User: The target is a STAS/SEC14 domain-containing protein from Sorangium, and the binder is a nanobody.

Target sequence: MLELLRNAHHTVTIDPVSQIARVTRSALPSESVAQFEELWMEVSRALDRVDRHRLCLLIDLRAAVGRNDPQFEAAMQRIRPPVMGRFRRVAILVRTTAGALQIQRHFREDGIDRMIGSDEARLLDYLREAPARVR

Starting nanobody: QVQLQESGGGLVQAGGSLRLSCAASAAGITPNWLGWYRQAPGKERAAAAAASSEGTTRAADSVKGRFTISRDNAKNTVYLQMNSLKPEDTAVYYCAAWVLTDYLKTYWGQGTQVTVSS

A model of the two together, with the target as the first chain:
């Protein structure tokens, strides 16, 4: 794996064989909404060091501590485009089916369908199945 | 900048072996990853195998057990040993290099033809 970022909250790596970028969130909670946003924008800057159009993205949230309060939900909506944009496909890996359903509700609010789930192998298969290319 | 020179392609009978070489020339730069992609007629370019500067290797499931990648950092060269070749391995094989400085840049070679006859 090629490492783009490693700090207490996030690890960002690339697999050159599968061409999948992976963001892994640790269990360490954010201390504030401002820190939450800056930490995710640091991930976005790390991902900007690569040509996103040639890669798929897997965001691994299995260790993350969930937050449901409106300030964190609003912050998640603000960071989502800069973090997830321009990739060929995006998958979000969560620990539980309930967590997957809650995150998927936010995606429908944005009108973007992406795969989320708790089965890593299924999500990796989704990312590896490229759609037909337009020439 | 990084320039890649592939060699070792050619025609081989099914069940045979072939060894590809790729030398990367880049003053003062050791690519983070060197590897091989292949493109069969009418198909998209797909990864075959890659090796990191730190000794980690990766291979696609379709070639595991038959293809072995090795890397000589002193020569900035990666080798692909292809054994038990099948007609479906017929493709143009491209060397690729990943170099991370401020930005990740990917460099490609010109490609070398591998043809496996039945």
């Amino acid at each position: 794996m090629l490492e783009l970022l490693r700090n207490a909250h996030h690890t960002v790596t690339i697999d050159p064989v599968s061409q999948i970028a992976r963001v892994t969130r640790s269990a360490l909670p954010s201390e504030s909404v401002a820190q939450f946003e800056e930490l995710w924008m640091e991930v976005s800057r790390a991902l900007d060091r690569v040509d996103r159009h040639r890669l798929c993205l897997l965001i691994d949230l299995r260790a993350a501590v969930g937050r449901n309060d409106p300030q964190f939900e609003a912050a998640m909506q603000r960071i989502r485009p800069p973090v997830m944009g321009r990739f060929r496909r995006v998958a979000i890996l969560v620990r539980t089916t309930a967590g997957a359903l809650q995150i998927q509700r936010h995606f429908r609010e944005d009108g973007i369908d992406r795969m989320i789930g708790s089965d890593e192998a299924r999500l990796l298969d989704y990312l590896r199945e490229a759609p037909a290319r337009v020439r | 900048q990084v320039q890649l020179q592939e060699s070792g392609g050619g025609l081989v009978q099914a069940g045979g072996s072939l060894r590809l070489s790729c030398a990367a020339s880049a003053a003062g730069i050791t690519p983070n990853w060197l590897g091989w992609y292949r493109q069969a007629p009418g198909k998209e370019r797909a990864a075959a195998a890659a090796a990191s500067s730190e000794g980690t290797t990766r291979a696609a499931d379709s070639v595991k057990g038959r293809f072995t990648i090795s890397r000589d950092n002193a020569k900035n060269t990666v080798y692909l040993q292809m054994n038990s070749l099948k007609p479906e391995d017929t493709a143009v094989y491209y060397c690729a290099a990943w170099v991370l400085t401020d930005y990740l840049k990917t460099y490609w070679g010109q490609g070398t033809q591998v043809t496996v006859s039945s």

Where does the nanobody sit?

Advisor: It covers the target's N-terminal M1, L2 and L4, the stretch from D15 to V17, and a helix end around R49 and V50. The nanobody's CDR1 meets the N-terminus, its framework and CDR2 meet D15 to V17, and CDR3 reaches across to the helix. All structures and effects here are computed predictions about the interface, with nothing measured. Numbering is sequential along each chain, not by an antibody scheme.

User: With the starting nanobody as the baseline, what does N32→M do?

Advisor: The predicted effect is negative. N32, in CDR1, rests against the target's L2. Methionine might seem a good partner for leucine, but the mutant cannot be placed reliably, so its contacts are unknown.

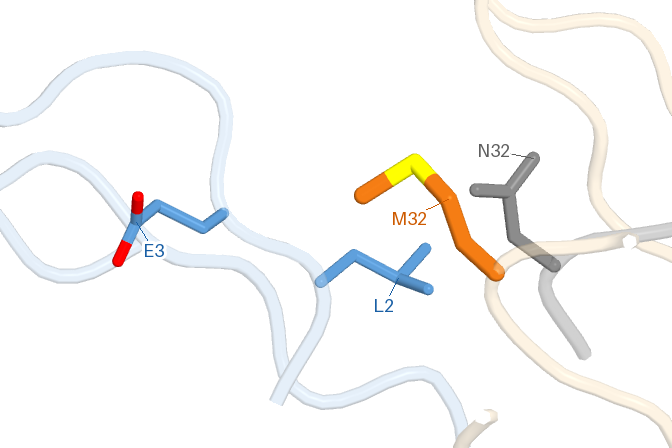
N32→M near the target's L2 and E3, with the old side chain gray, the new one orange and target residues blue. In every panel, a dashed line is a polar contact in that particular model; the discussion ignores those that don't recur across predictions.

User: What about R58→K, in CDR2?

Advisor: It is predicted to weaken binding. R58 forms a salt bridge with the target's D15 and lies against V17. Lysine keeps the charge but has less reach, and there is no dependable model to show whether the bridge survives.

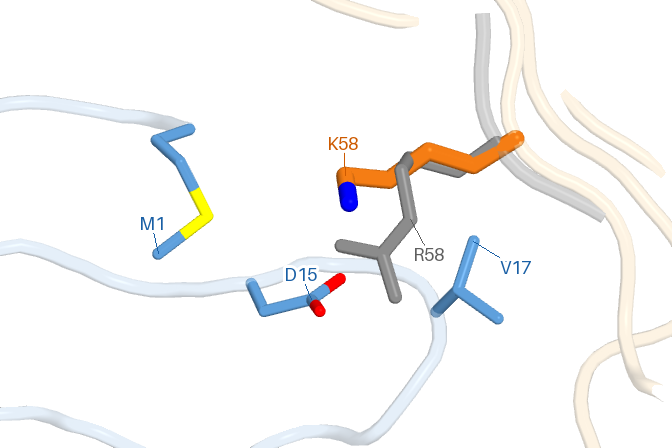
R58→K beside the target's M1, D15 and V17.

User: And N32→S?

Advisor: The calculation disfavors it. Serine is polar but shorter than asparagine and might lose touch with the target's L2, though the mutant's position is too uncertain to tell.

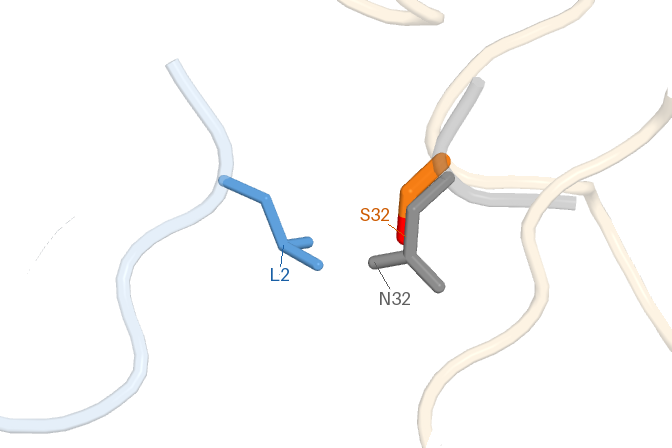
N32→S next to the target's L2.

User: How does R58→F fare?

Advisor: Predicted affinity is lower. Phenylalanine could in principle cover the target's V17, but it has no charge to pair with D15. No clear binding arrangement emerges.

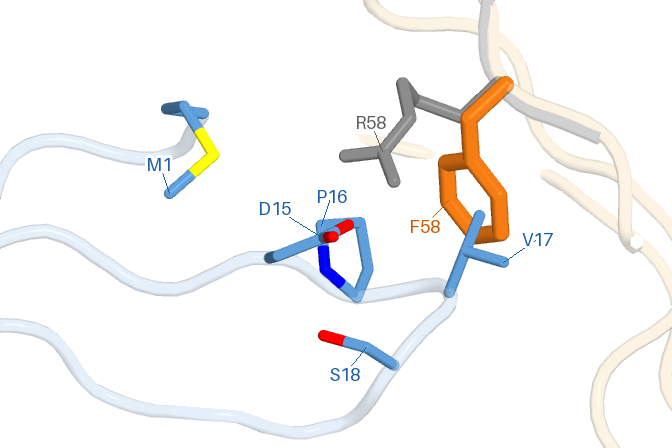
R58→F laid onto the earlier design's pose, with the target's M1 and D15 to S18.

User: And R58→Y?

Advisor: This mutant is predicted to bind more weakly. Its placement is also unresolved, and a neutral hydroxyl is presumably a poor substitute for arginine's charge beside the target's D15.

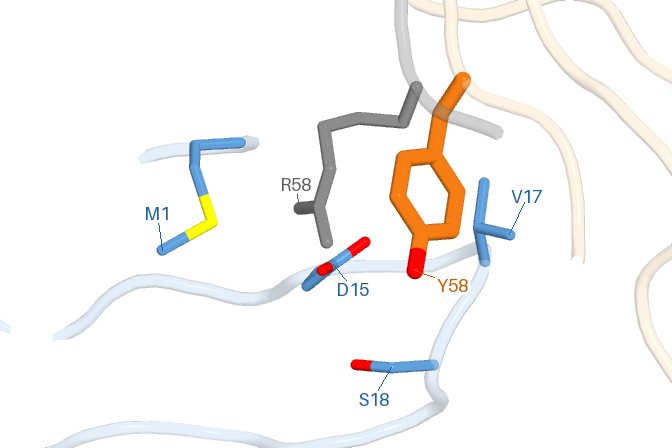
R58→Y with the target's M1, D15, V17 and S18.

User: What does Y103→R do in CDR3?

Advisor: It is predicted to strengthen binding. Tyrosine leans on the target's R49, whereas arginine hydrogen-bonds to the backbone of the target's D48. Helix ends of this kind expose carbonyl oxygens, which may suit a long, positive hydrogen-bond donor. Y103→R joins the baseline.

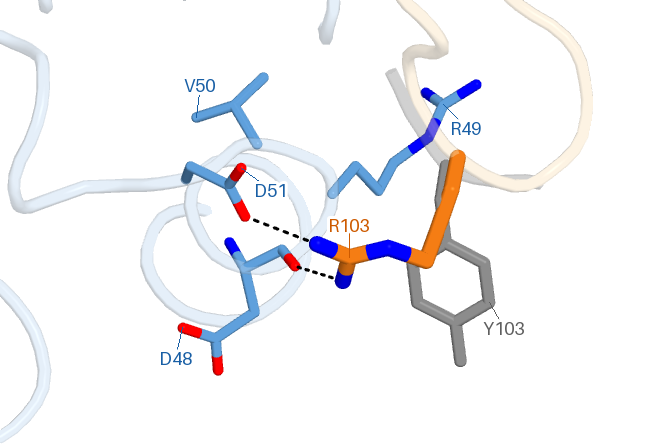
Y103→R alongside target residues D48 to D51.

User: On that baseline, what does R58→K do?

Advisor: Predicted affinity is essentially unchanged. Lysine keeps the salt bridge to the target's D15 and the contact with V17, while the nanobody's W98 loses touch with the target's L2. Lysine can apparently stand in on this background, but it brings no gain, so R58 stays.

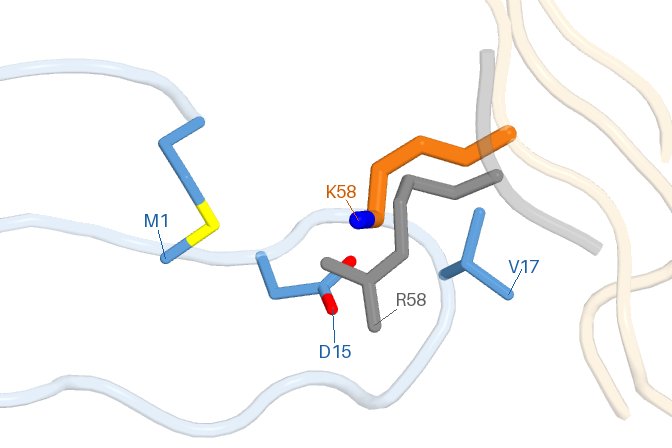
R58→K with the target's M1, D15 and V17.

User: What about N32→D?

Advisor: The predicted effect is strongly negative. Aspartate is close to asparagine in shape, so the cost may come from putting a charge against the target's nonpolar L2. There is no trustworthy structure to confirm that.

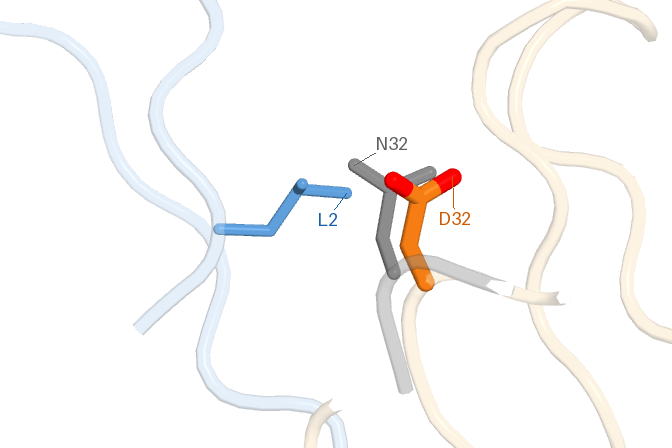
N32→D beside the target's L2.

User: And N32→M, now that R103 is present?

Advisor: Predicted affinity is lower again. Methionine does touch the target's L2, as asparagine does, but the nanobody's L100 loses its own contact with that leucine. The longer side chain may be competing with CDR3 for it.

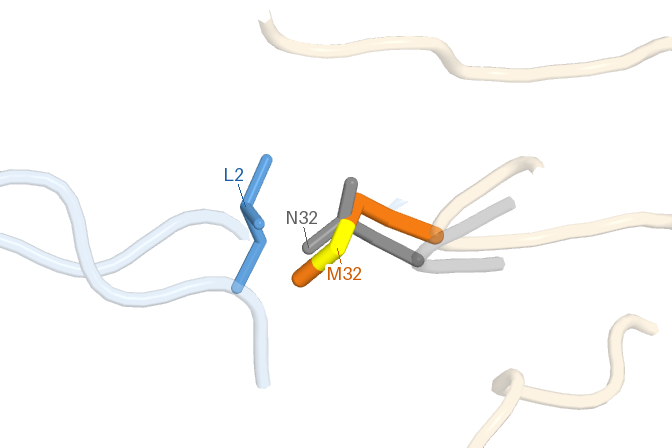
N32→M and the target's L2.

User: What happens with R103→S?

Advisor: The mutant is predicted to bind far more weakly, and it has no well-defined position on the target. Serine is probably too short to reproduce arginine's hydrogen bond to the target's D48 backbone.

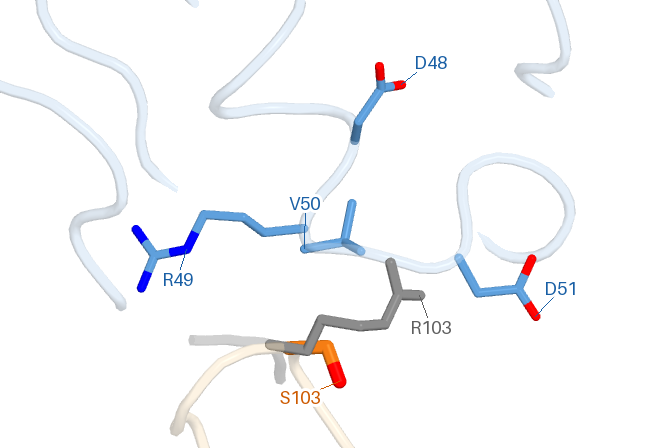
R103→S near target residues D48 to D51.

User: How does R58→Y do on this baseline?

Advisor: It is heavily disfavored by the calculation. Once more the complex cannot be modelled with confidence, and losing the salt bridge to the target's D15 is a likely cause.

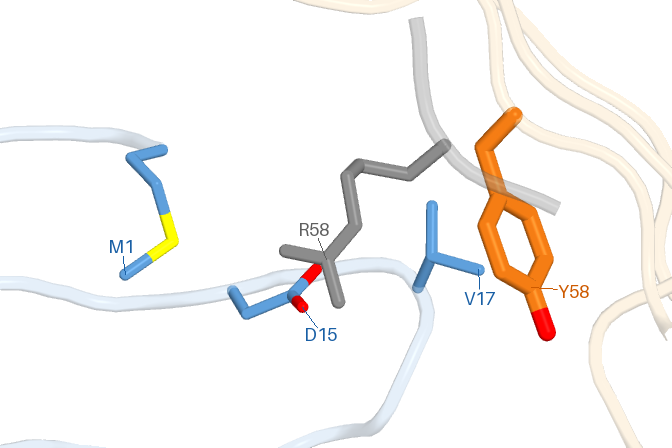
R58→Y near the target's M1, D15 and V17.

User: And T106→I, in CDR3?

Advisor: The predicted effect is positive. Neither threonine nor isoleucine touches the target consistently, and the nanobody's W98 loses its contact with the target's L2, so the contacts do not explain the gain. The baseline becomes Y103→R/T106→I.

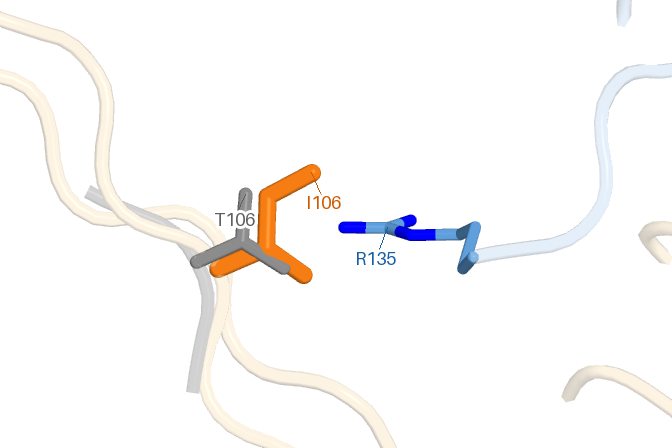
T106→I shown with the target's R135.

User: What does A50→T do in the nanobody's CDR2?

Advisor: It is predicted to weaken binding. Alanine only grazes the target's P16 and V17, while threonine settles against V17. Elsewhere, the nanobody's E44 gains a salt bridge to the target's R88 and its W98 reaches the target's Q19, but its L100 leaves the target's R49. The extra bulk may shift the whole nanobody at CDR3's expense.

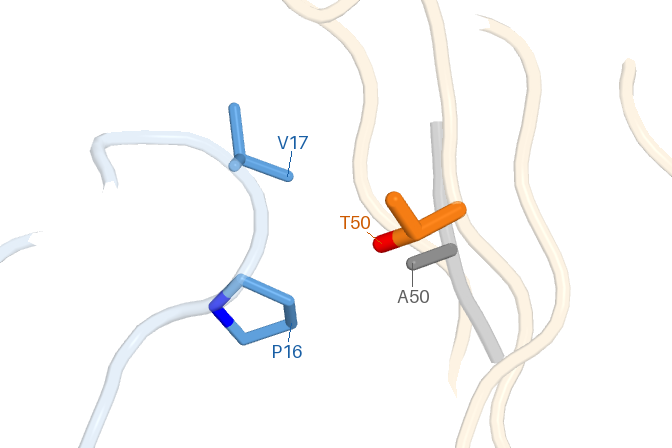
A50→T beside the target's P16 and V17.

User: What about W33→I, in CDR1?

Advisor: This mutant is predicted to bind more tightly. Tryptophan spreads over the target's M1, L2 and P16, whereas isoleucine touches only P16, and the nanobody's W98 regains the target's L2. A compact hydrophobic residue may leave W98 room to fit better. W33→I is carried into the baseline.

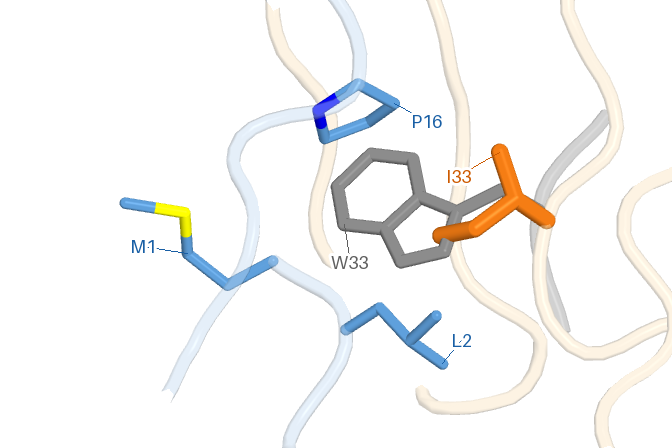
W33→I with the target's M1, L2 and P16.

User: And R58→H?

Advisor: The calculation disfavors it. Histidine still lies against the target's V17, but a hydrogen bond replaces the salt bridge to D15. Since histidine is mostly neutral, this suggests that the charge itself matters.

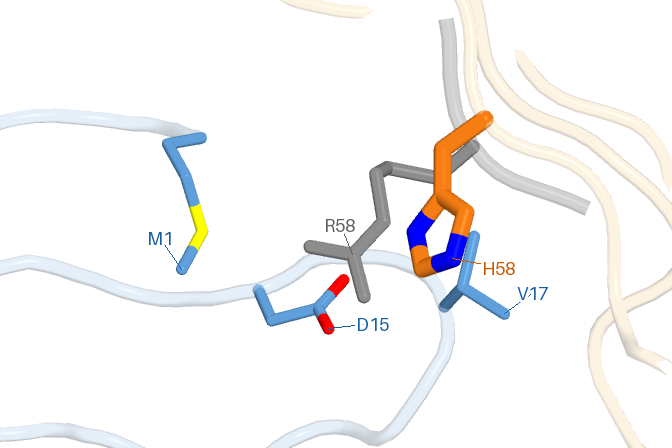
R58→H next to the target's M1, D15 and V17.

User: How does W98→V fare in CDR3?

Advisor: Predicted affinity is much lower. The tryptophan spans the target's L2, I14, P16 and Q19, while valine just brushes L2. The nanobody's A50 also loses contact with the target's P16. Valine seems too small to cover this largely nonpolar patch.

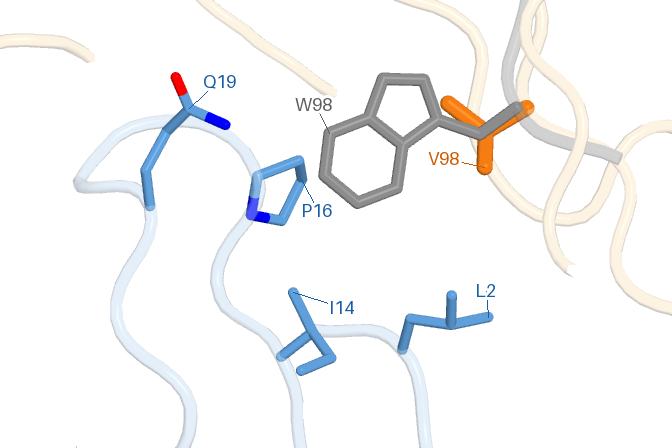
W98→V among the target's L2, I14, P16 and Q19.

User: What does S52→Y do in CDR2?

Advisor: It is predicted to weaken binding greatly. Serine scarcely reaches the target's M1. Tyrosine hydrogen-bonds to that residue's backbone and presses on both M1 and P16, yet the nanobody's W98 loses the target's L2. Crowding is possible, but the same loss accompanies the favored T106→I, so the contacts do not fully explain the drop.

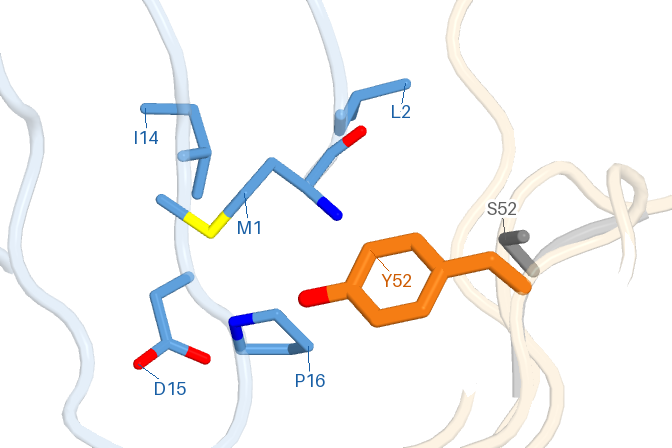
S52→Y with the target's M1, L2 and I14 to P16.

User: Which design comes out best overall?

Advisor: W33→I/Y103→R/T106→I is predicted to bind far more tightly than the starting nanobody, with moderate confidence in its modelled interface.

Final sequence: QVQLQESGGGLVQAGGSLRLSCAASAAGITPNILGWYRQAPGKERAAAAAASSEGTTRAADSVKGRFTISRDNAKNTVYLQMNSLKPEDTAVYYCAAWVLTDRLKIYWGQGTQVTVSS

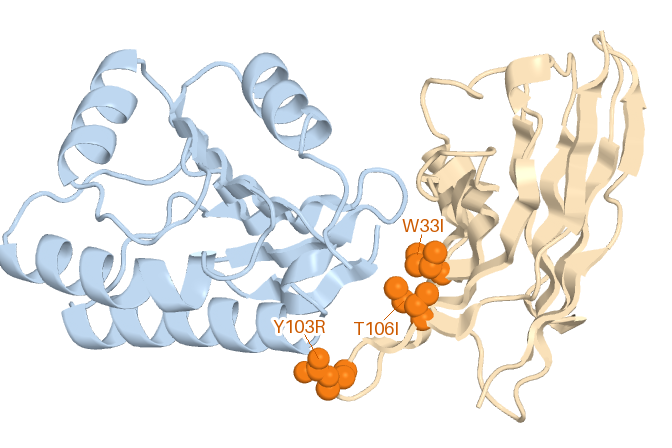
The whole final complex, with the target pale blue, the nanobody pale orange and the side chains that differ from the start as orange spheres.

User: What does this target want from a binder?

Advisor: The predictions favor a hydrophobic center flanked by polar anchors. The nanobody's W98 supplies a broad aromatic surface over the target's L2, I14, P16 and Q19, with the compact I33 also on P16. On one flank, position 58 needs a positive charge for the target's D15, and arginine is more dependable than lysine. On the other, arginine at 103 reaches the target's D48 backbone and is preferred to tyrosine or serine. Asparagine is the best of the residues tried at 32, and isoleucine is favored at 106 for reasons the interface does not reveal.

Other modelled contacts are untested by edits. The nanobody's L100 and L104 cover the target's L2, its Y37 hydrogen-bonds to the target's P16 backbone, and its T101, D102 and L104 make backbone hydrogen bonds with the target's R49.

The calculation argues against removing the charge at 58, adding a negative charge at 32, putting small residues at 98 or 103, and enlarging the nanobody's A50 or S52. Added contacts at those last positions come with lower predicted affinity, so an edit is best judged by how the whole interface responds.